Engineer: The target is a PepSY domain-containing protein from Selenomonadaceae.

Target sequence: MTALVMVLFMGTALAAPRAMTVDDVAVAGIAPGNDLSYVRSIYGEPDSEKTIRIGNYNHPAYLVDYYGQGFVITYNIMEEGAWNPLVQTIESTNDALVMPSGIHVGMKIADVQQIFNNLKEQPSDKSGEKKYVSPLDGFGVTLSNGKEGIRFLVLQVDQKGIVQKILLTDKYADI

Starting minibinder: MSELVEALFDIYFSILFAHRDASKEALEKVEGDEEAEEVVYEIMGFYYDKIEPVLDKLYRLAKRLKKEEEQ

Structure prediction before any mutation:
């Protein structure tokens, strides 16, 4: 009785919103700035894969891996011959894939805001939709190649207030 | 964080995400039209070569000013 009551009461007190940190910017055990070999060690080969070219470059710029239903990972491969590229973007539209905080597609944004107190509402280009973003200065991280990256979260929310997509992204400050 | 520093970050991320969202949507809509795909790729290349470096300078400026405000 006492232990159960303590857990429930502490759970309620610990349910107060908190600031998001860099470790929260992950989904399904992966985060921007992880390398391809790490992701593949967890999920194996993708179900399908494509490359995206930009400009008149003779080599592709991005590698896009598709896993199951609504789990998409994009690697920056602009450096020719890169054998272990870094995750630039992770997109989830799959409600079974969770952030460390427990946040997933299908949650109400109001419930997400009971977990984190530092998300900012931004307008979306699509009518009736909104974006909720991590702090605007992002979360700095030192990557395995010694460069600086950023982990940044965007939640795309429909007009009913339901999270439709989790977008995690990185932006390298220097090359 | 001051209103100036916040505005600099807001400009940076607004442009970054607007371009990424527009590029992804454009590539989806023009899939299979080789001529249209080449135009979208060319715009993305221009952004990467010419716009992104200036946005990186803006980001670094915003981070530096934020650090100065915090000490």
């Amino acid at each position: 009785m006492t232990a159960l009551v303590m857990v429930l009461f502490m759970g309620t007190a610990l349910a107060a919103p908190r600031a998001m940190t860099v470790d929260d910017v992950a989904v399904a055990g992966i985060a921007p700035g992880n390398d391809l070999s790490y992701v593949r060690s967890i999920y194996g080969e993708p179900d399908s894969e494509k490359t995206i070219r930009i400009g008149n470059y003779n080599h592709p710029a991005y590698l896009v891996d598709y896993y199951g239903q609504g789990f998409v990972i994009t690697y920056n491969i602009m450096e020719e011959g890169a054998w272990n590229p870094l995750v630039q973007t992770i997109e989830s539209t799959n409600d079974a894939l969770v952030m460390p905080s427990g946040i997933h597609v299908g949650m109400k944004i109001a419930d997400v805001q009971q977990i984190f107190n530092n998300l900012k509402e931004q307008p979306s280009d699509k009518s009736g939709e909104k974006k909720y973003v991590s702090p605007l200065d992002g979360f700095g991280v030192t990557l395995s190649n010694g460069k600086e990256g950023i982990r940044f979260l965007v939640l795309q929310v429909d007009q009913k207030g339901i999270v439709q997509k989790i977008l995690l992204t990185d932006k390298y400050a220097d090359i | 964080m001051s209103e100036l520093v916040e505005a600099l970050f807001d400009i940076y991320f607004s442009i970054l995400f607007a371009h990424r969202d527009a590029s992804k949507e454009a590539l989806e809509k023009v899939e299979g039209d080789e001529e249209a795909e080449e135009v979208v790729y060319e715009i993305m290349g221009f952004y990467y070569d010419k716009i992104e470096p200036v946005l990186d300078k803006l980001y670094r400026l915003a981070k530096r000013l934020k650090k100065e405000e915090e000490q």

Analyst: All structures and binding effects here are computational predictions, not experimental measurements.

Engineer: What does F13W+K66G do to the binder?

Analyst: Predicted affinity is far lower than for the starting design, our baseline. F13 rests against target L136 and F152, and K66 forms a salt bridge with target D137. Tryptophan may be too bulky, and glycine cannot keep the bridge, but the mutant has no reliable pose to confirm either explanation.

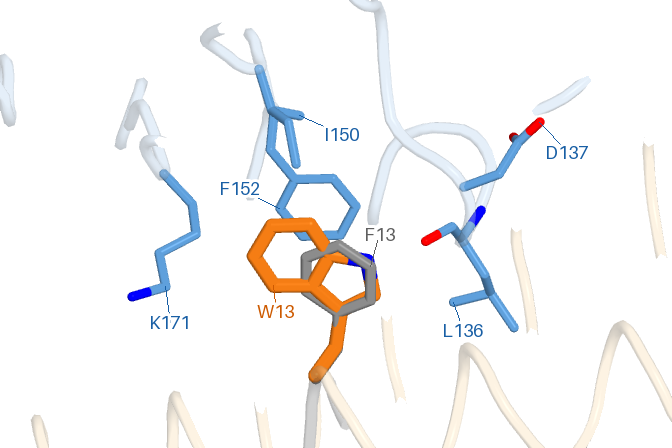
F13W overlaid on the baseline pose near target L136 and F152, with the old side chain gray, the new orange and target residues blue. Here and below, any dashes link polar atoms that lie close in one sampled model; only those that persist from model to model count as bonds in the text.

Engineer: And F9K+Y48A?

Analyst: The mutant has much lower predicted affinity and cannot be placed with confidence. F9 covers target L136 and D137, while Y48 lies against target I54, Y57 and M78. Losing both rings probably strips away useful hydrophobic packing.

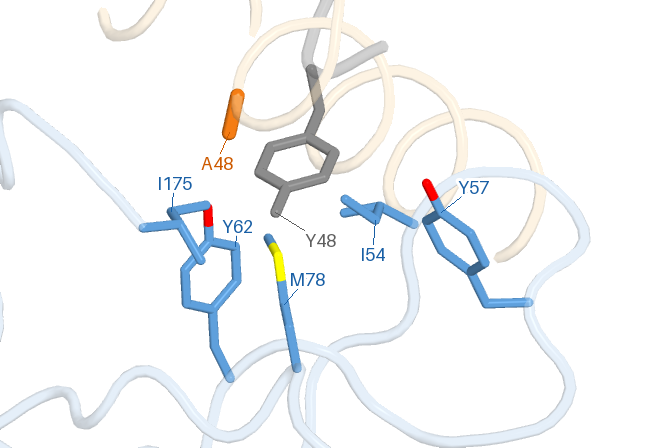
Y48A overlaid on the baseline pose, beside target I54, Y57 and M78.

Engineer: What about D10E+K63E?

Analyst: Predicted affinity is far lower, with no dependable pose. D10 only grazes target Q122 and L136, but K63 sits against target D137, which a glutamate might repel.

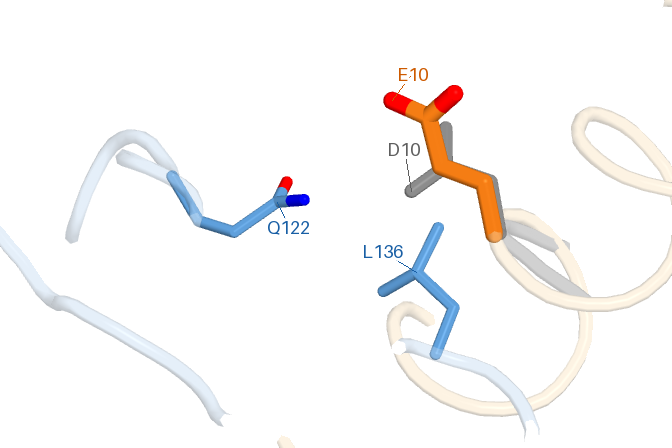
D10E on the baseline pose, near target Q122 and L136.

Engineer: How does G45E+D56S fare?

Analyst: Its predicted affinity is much lower, and its placement uncertain. G45 brushes target I54 and G55, where glutamate may lack room. Serine also removes the charge that pairs D56 with target K171.

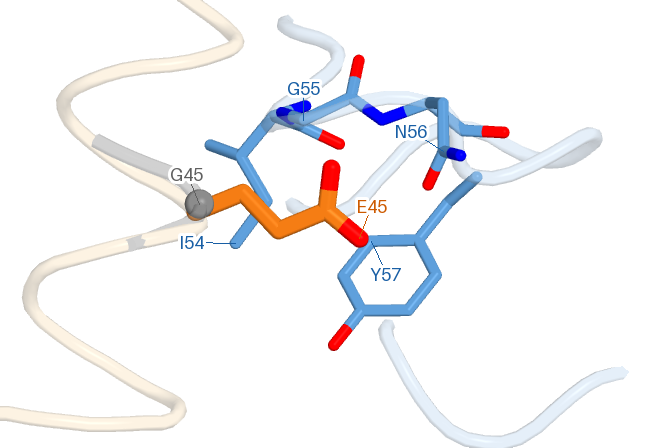
G45E superimposed on the baseline pose, by target I54 and G55.

Engineer: And E38K+D56F+R60T?

Analyst: Far lower predicted affinity, without a trustworthy pose. E38 and D56 form salt bridges with target R53 and K171 respectively, and neither replacement can do that. R60 hardly reaches target D174, though its substitution cannot be judged separately.

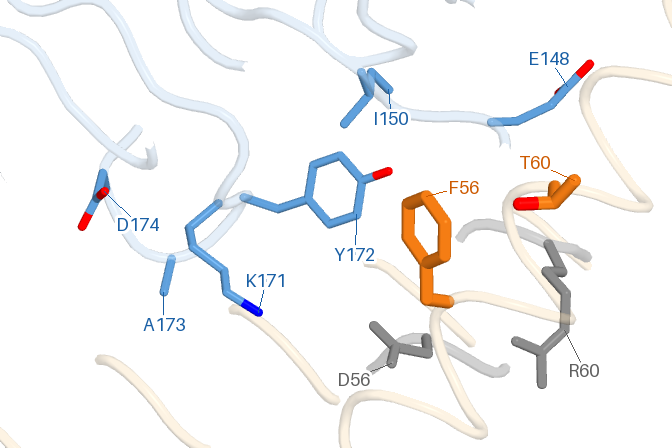
D56F+R60T near target K171 and D174.

Engineer: What happens with Y48W+R60H?

Analyst: Predicted affinity comes out much lower, and no clear pose emerges. Tryptophan may fit poorly where Y48 meets target I54, Y57 and M78, while histidine shortens a side chain that only just reaches target D174.

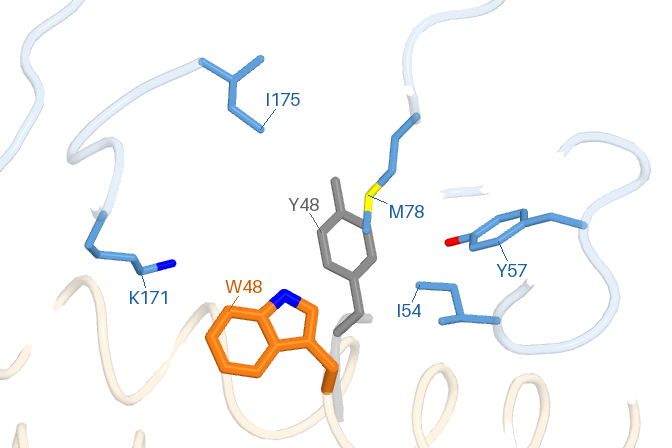
Y48W on the baseline pose, among target I54, Y57 and M78.

Engineer: How about M44K+D56N?

Analyst: This mutant is far lower in predicted affinity, with its position unresolved. Lysine puts a charge where M44 contacts the target's hydrophobic I54, and asparagine neutralizes the partner of target K171. Either could contribute.

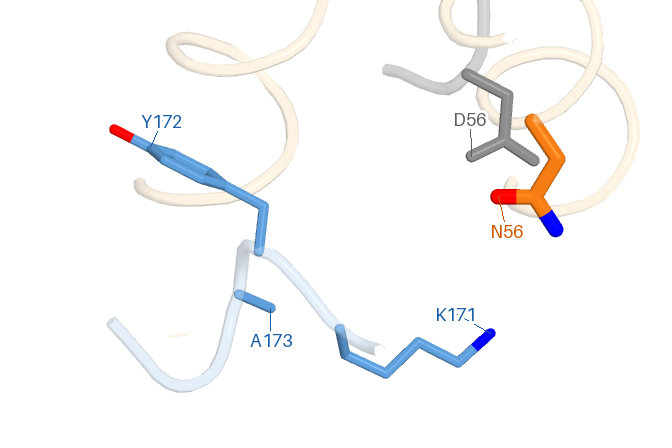
D56N beside target K171, Y172 and A173.

Engineer: And Y48F+E52I?

Analyst: Predicted affinity is much lower, with no reliable pose. Phenylalanine keeps the ring that meets target I54, Y57 and M78 but drops the hydroxyl. Isoleucine cannot reproduce E52's salt bridge to target K171. Which change matters is unclear.

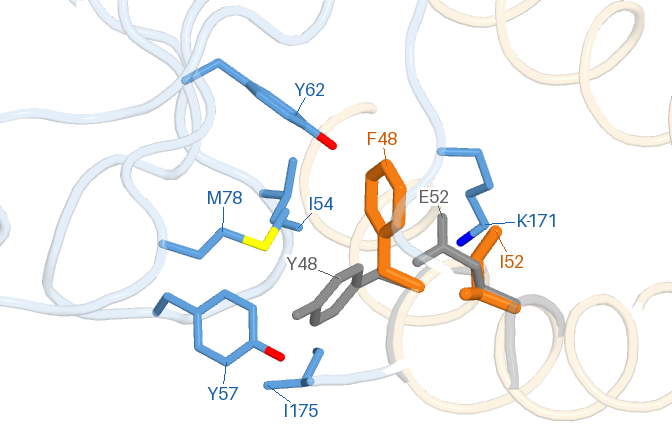
Y48F+E52I overlaid on the baseline pose, near target I54, Y57, M78 and K171.

Engineer: What does D10Y+L27Q+Y59L give?

Analyst: Far lower predicted affinity and an uncertain pose, so the starting design remains the baseline. D10 and L27 touch the target only lightly. Y59 hydrogen-bonds to the backbone of target D137 and leans on target I150. Leucine cannot make that bond, which may be part of the cost.

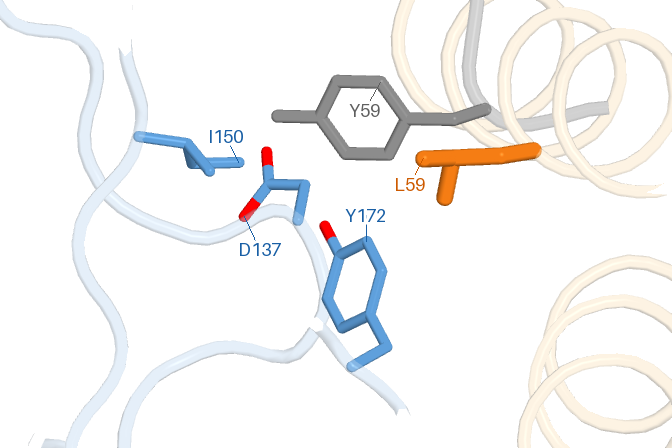
Y59L beside target D137, I150 and Y172.

Engineer: What about F17M+D56N?

Analyst: Predicted affinity is higher, and this becomes the baseline. F17 packs against target V154, L167 and T169, whereas M17 merely skims the latter two. N56 replaces the salt bridge to target K171 with a hydrogen bond.

Those lighter contacts do not explain the gain, but shifts elsewhere might. Binder D10, F13 and L27 gain packing against target L136, V133 and I52 respectively, and D21 no longer sits near the like-charged target D125. However, Y48 and K66 lose packing against target Y57 and D137. Since D56N is tolerated here, M44K looks the likelier problem in the earlier pair.

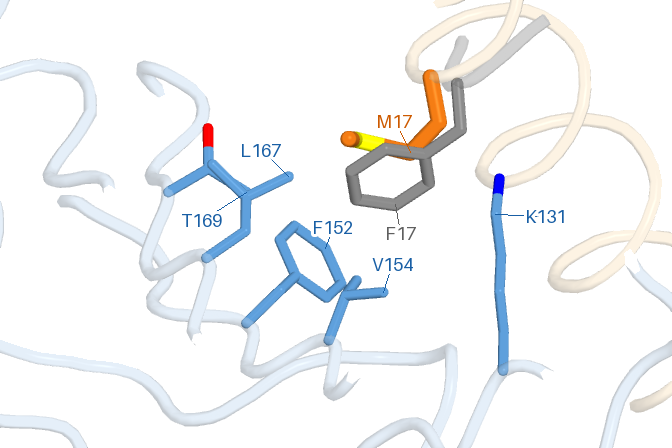
F17M facing target V154, L167 and T169.

Engineer: And M17F+Y41V?

Analyst: Predicted affinity is far lower than the baseline's, and the mutant cannot be confidently placed. It restores the ring at binder position 17 and removes that of Y41, which lies along target R53 and I54 and makes a backbone hydrogen bond with target G55. These contacts leave the cause open.

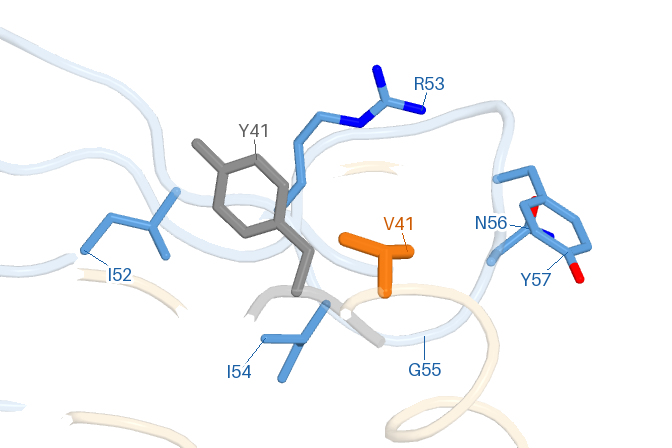
Y41V alongside target R53, I54 and G55.

Engineer: How does F9N+R20L+R60E do?

Analyst: Much lower predicted affinity, with no dependable pose. Asparagine removes F9's ring from target L136, and R20 has only a glancing contact with target T89. In this baseline, R60 touches target I175 and hydrogen-bonds to the backbone of target D174, an acidic residue that glutamate might repel.

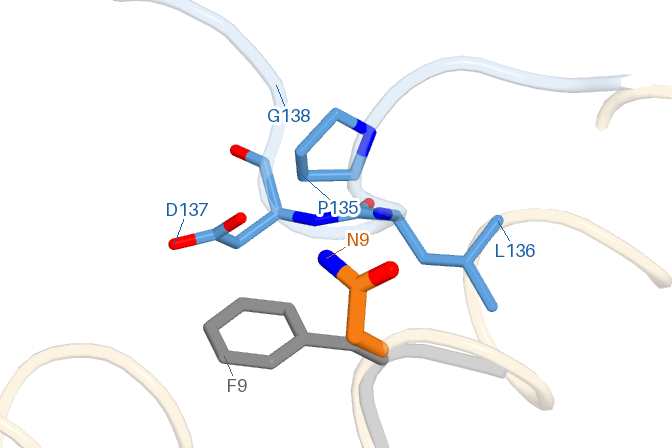
F9N on the baseline pose, near target L136 and D137.

Engineer: What happens with S14R+Y41V?

Analyst: The mutant has higher predicted affinity, so both substitutions join the baseline. S14 has no consistent target contact, while R14 just reaches target Q122. V41 keeps the packing against target R53 and I54 and the backbone bond to G55, and now packs against G55 too. Binder Y48 and D49 also gain packing against target Y57.

Valine's branched side chain seems adequate here, and a backbone bond needs no ring. Because Y41V also appears in a mutant with far lower predicted affinity, the accompanying substitution seems to matter.

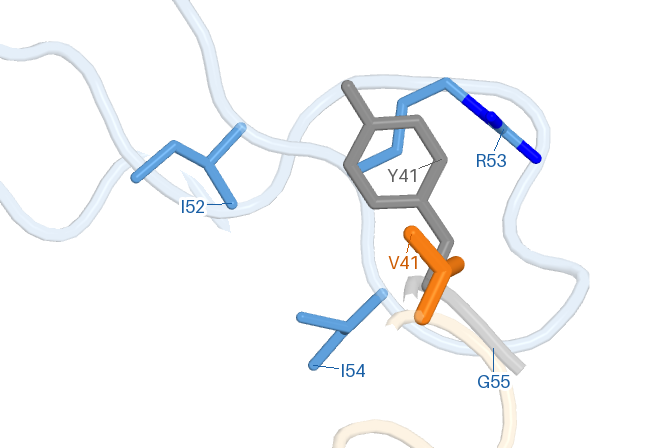
Y41V against target I52, R53, I54 and G55.

Engineer: And Y12L+E52F?

Analyst: Predicted affinity is much lower, and the pose is unresolved. Y12 rests on target F152, and E52 both packs and pairs with target K171. The mutant may suffer from losing an aromatic contact, or from putting a bulky ring beside that lysine.

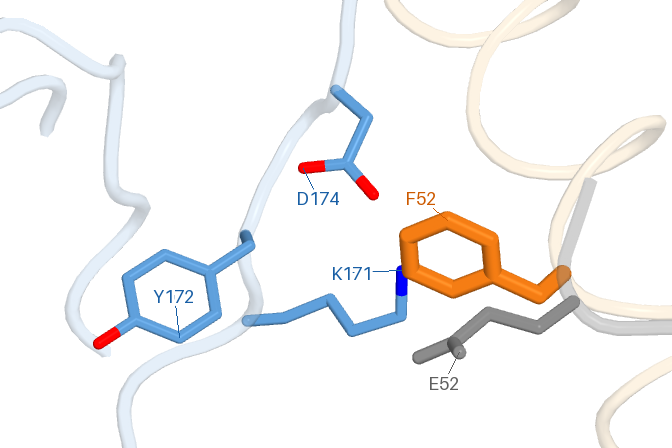
E52F superimposed on the baseline pose, near target K171, Y172 and D174.

Engineer: How about L16N+M17F+R20D?

Analyst: Predicted affinity is higher, making this the baseline. N16 keeps L16's contact with target K171 but gives up target F152. Where methionine makes only faint contact, F17 spreads across target F152, V154, L167, T169 and K171, a largely hydrophobic strand surface suited to a flat ring. R20's salt bridge to target E91 and packing against target L167 give way to a bridge between D20 and target K171.

Meanwhile, binder E52 leaves that lysine and Y48 leaves target Y57. Y12 picks up target I150, and F13 adds target Q122 and K131. Smaller neighbors may help F17 settle, but no substitution can take the credit alone.

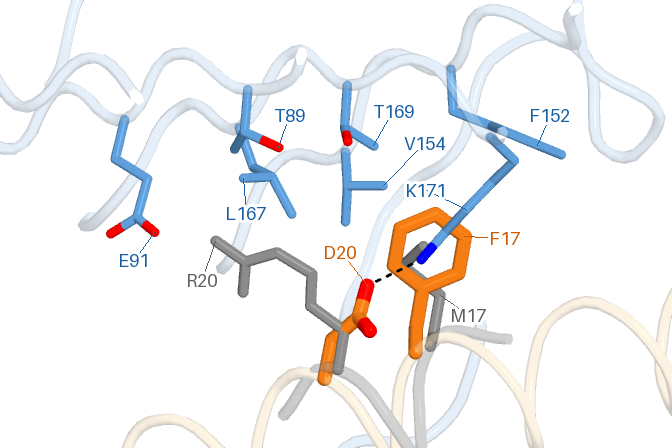
M17F+R20D near target E91, F152, V154, L167 and K171.

Engineer: What does Y12D+Y48D+R60M do?

Analyst: Predicted affinity is lower, so the baseline stands. D12 trades packing against target I150 and F152 for a salt bridge to target K171. D48 retains target I54 but loses M78, and M60 lets go of target I175. Binder F17 also slips off target F152 and T169. The new contacts around target K171 apparently fail to repay the lost hydrophobic packing.

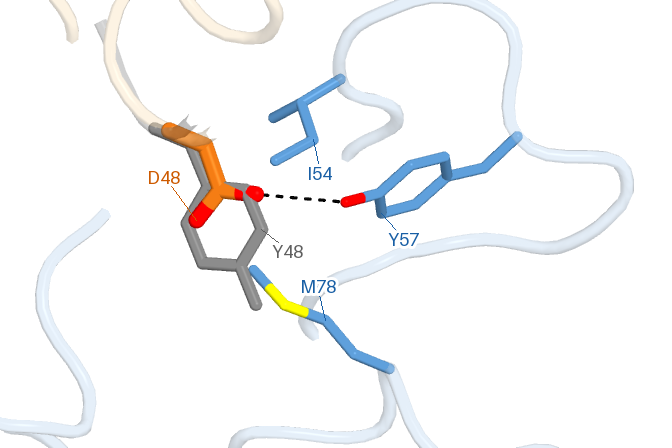
Y48D beside target I54, Y57 and M78.

Engineer: Which design is best overall?

Analyst: The one carrying S14R+L16N+R20D+Y41V+D56N, with F17 restored. Its predicted affinity is far higher than the starting design's, and its interface is modelled with confidence.

Final sequence: MSELVEALFDIYFRINFAHDDASKEALEKVEGDEEAEEVVVEIMGFYYDKIEPVLNKLYRLAKRLKKEEEQ

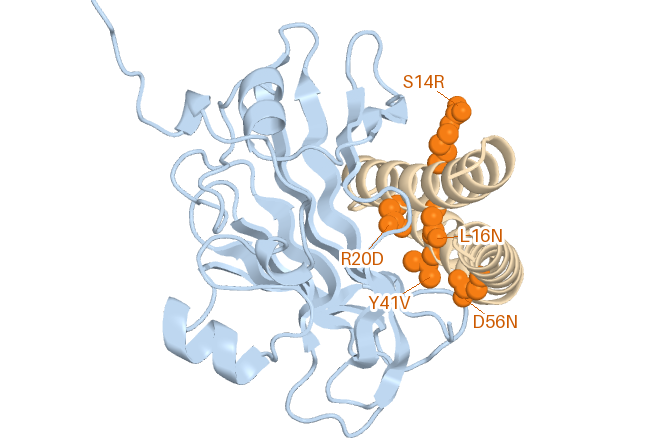
The final complex, with the target pale blue, the binder pale orange and side chains that differ from the start as orange spheres.

Engineer: What does this target want from a binder?

Analyst: The predictions favor aromatic residues on the first helix. F9 covers target L136, while Y12, F13 and F17 surround target F152 and its strand neighbors. On the second helix, they favor hydrophobic V41, M44 and Y48 around target I54, with a backbone bond from V41 to target G55. Y59 offers both a ring for target I150 and a hydrogen bond to the backbone of target D137.

Around that core, complementary charges are favored. Binder E6, D20 and D21 pair with target K120, K171 and K131 respectively, K24 with target E91, and K63 and K66 with target D137. Neutral asparagine is accommodated at binder positions 16 and 56.

The predictions argue against removing the rings at binder positions 9, 12, 48 and 59, enlarging 13 or 48 to tryptophan, adding charge at 44 or 45, and making 60 or 63 acidic. Each warning is an inference, because every mutant combines substitutions, and the same substitution can fare differently in different company.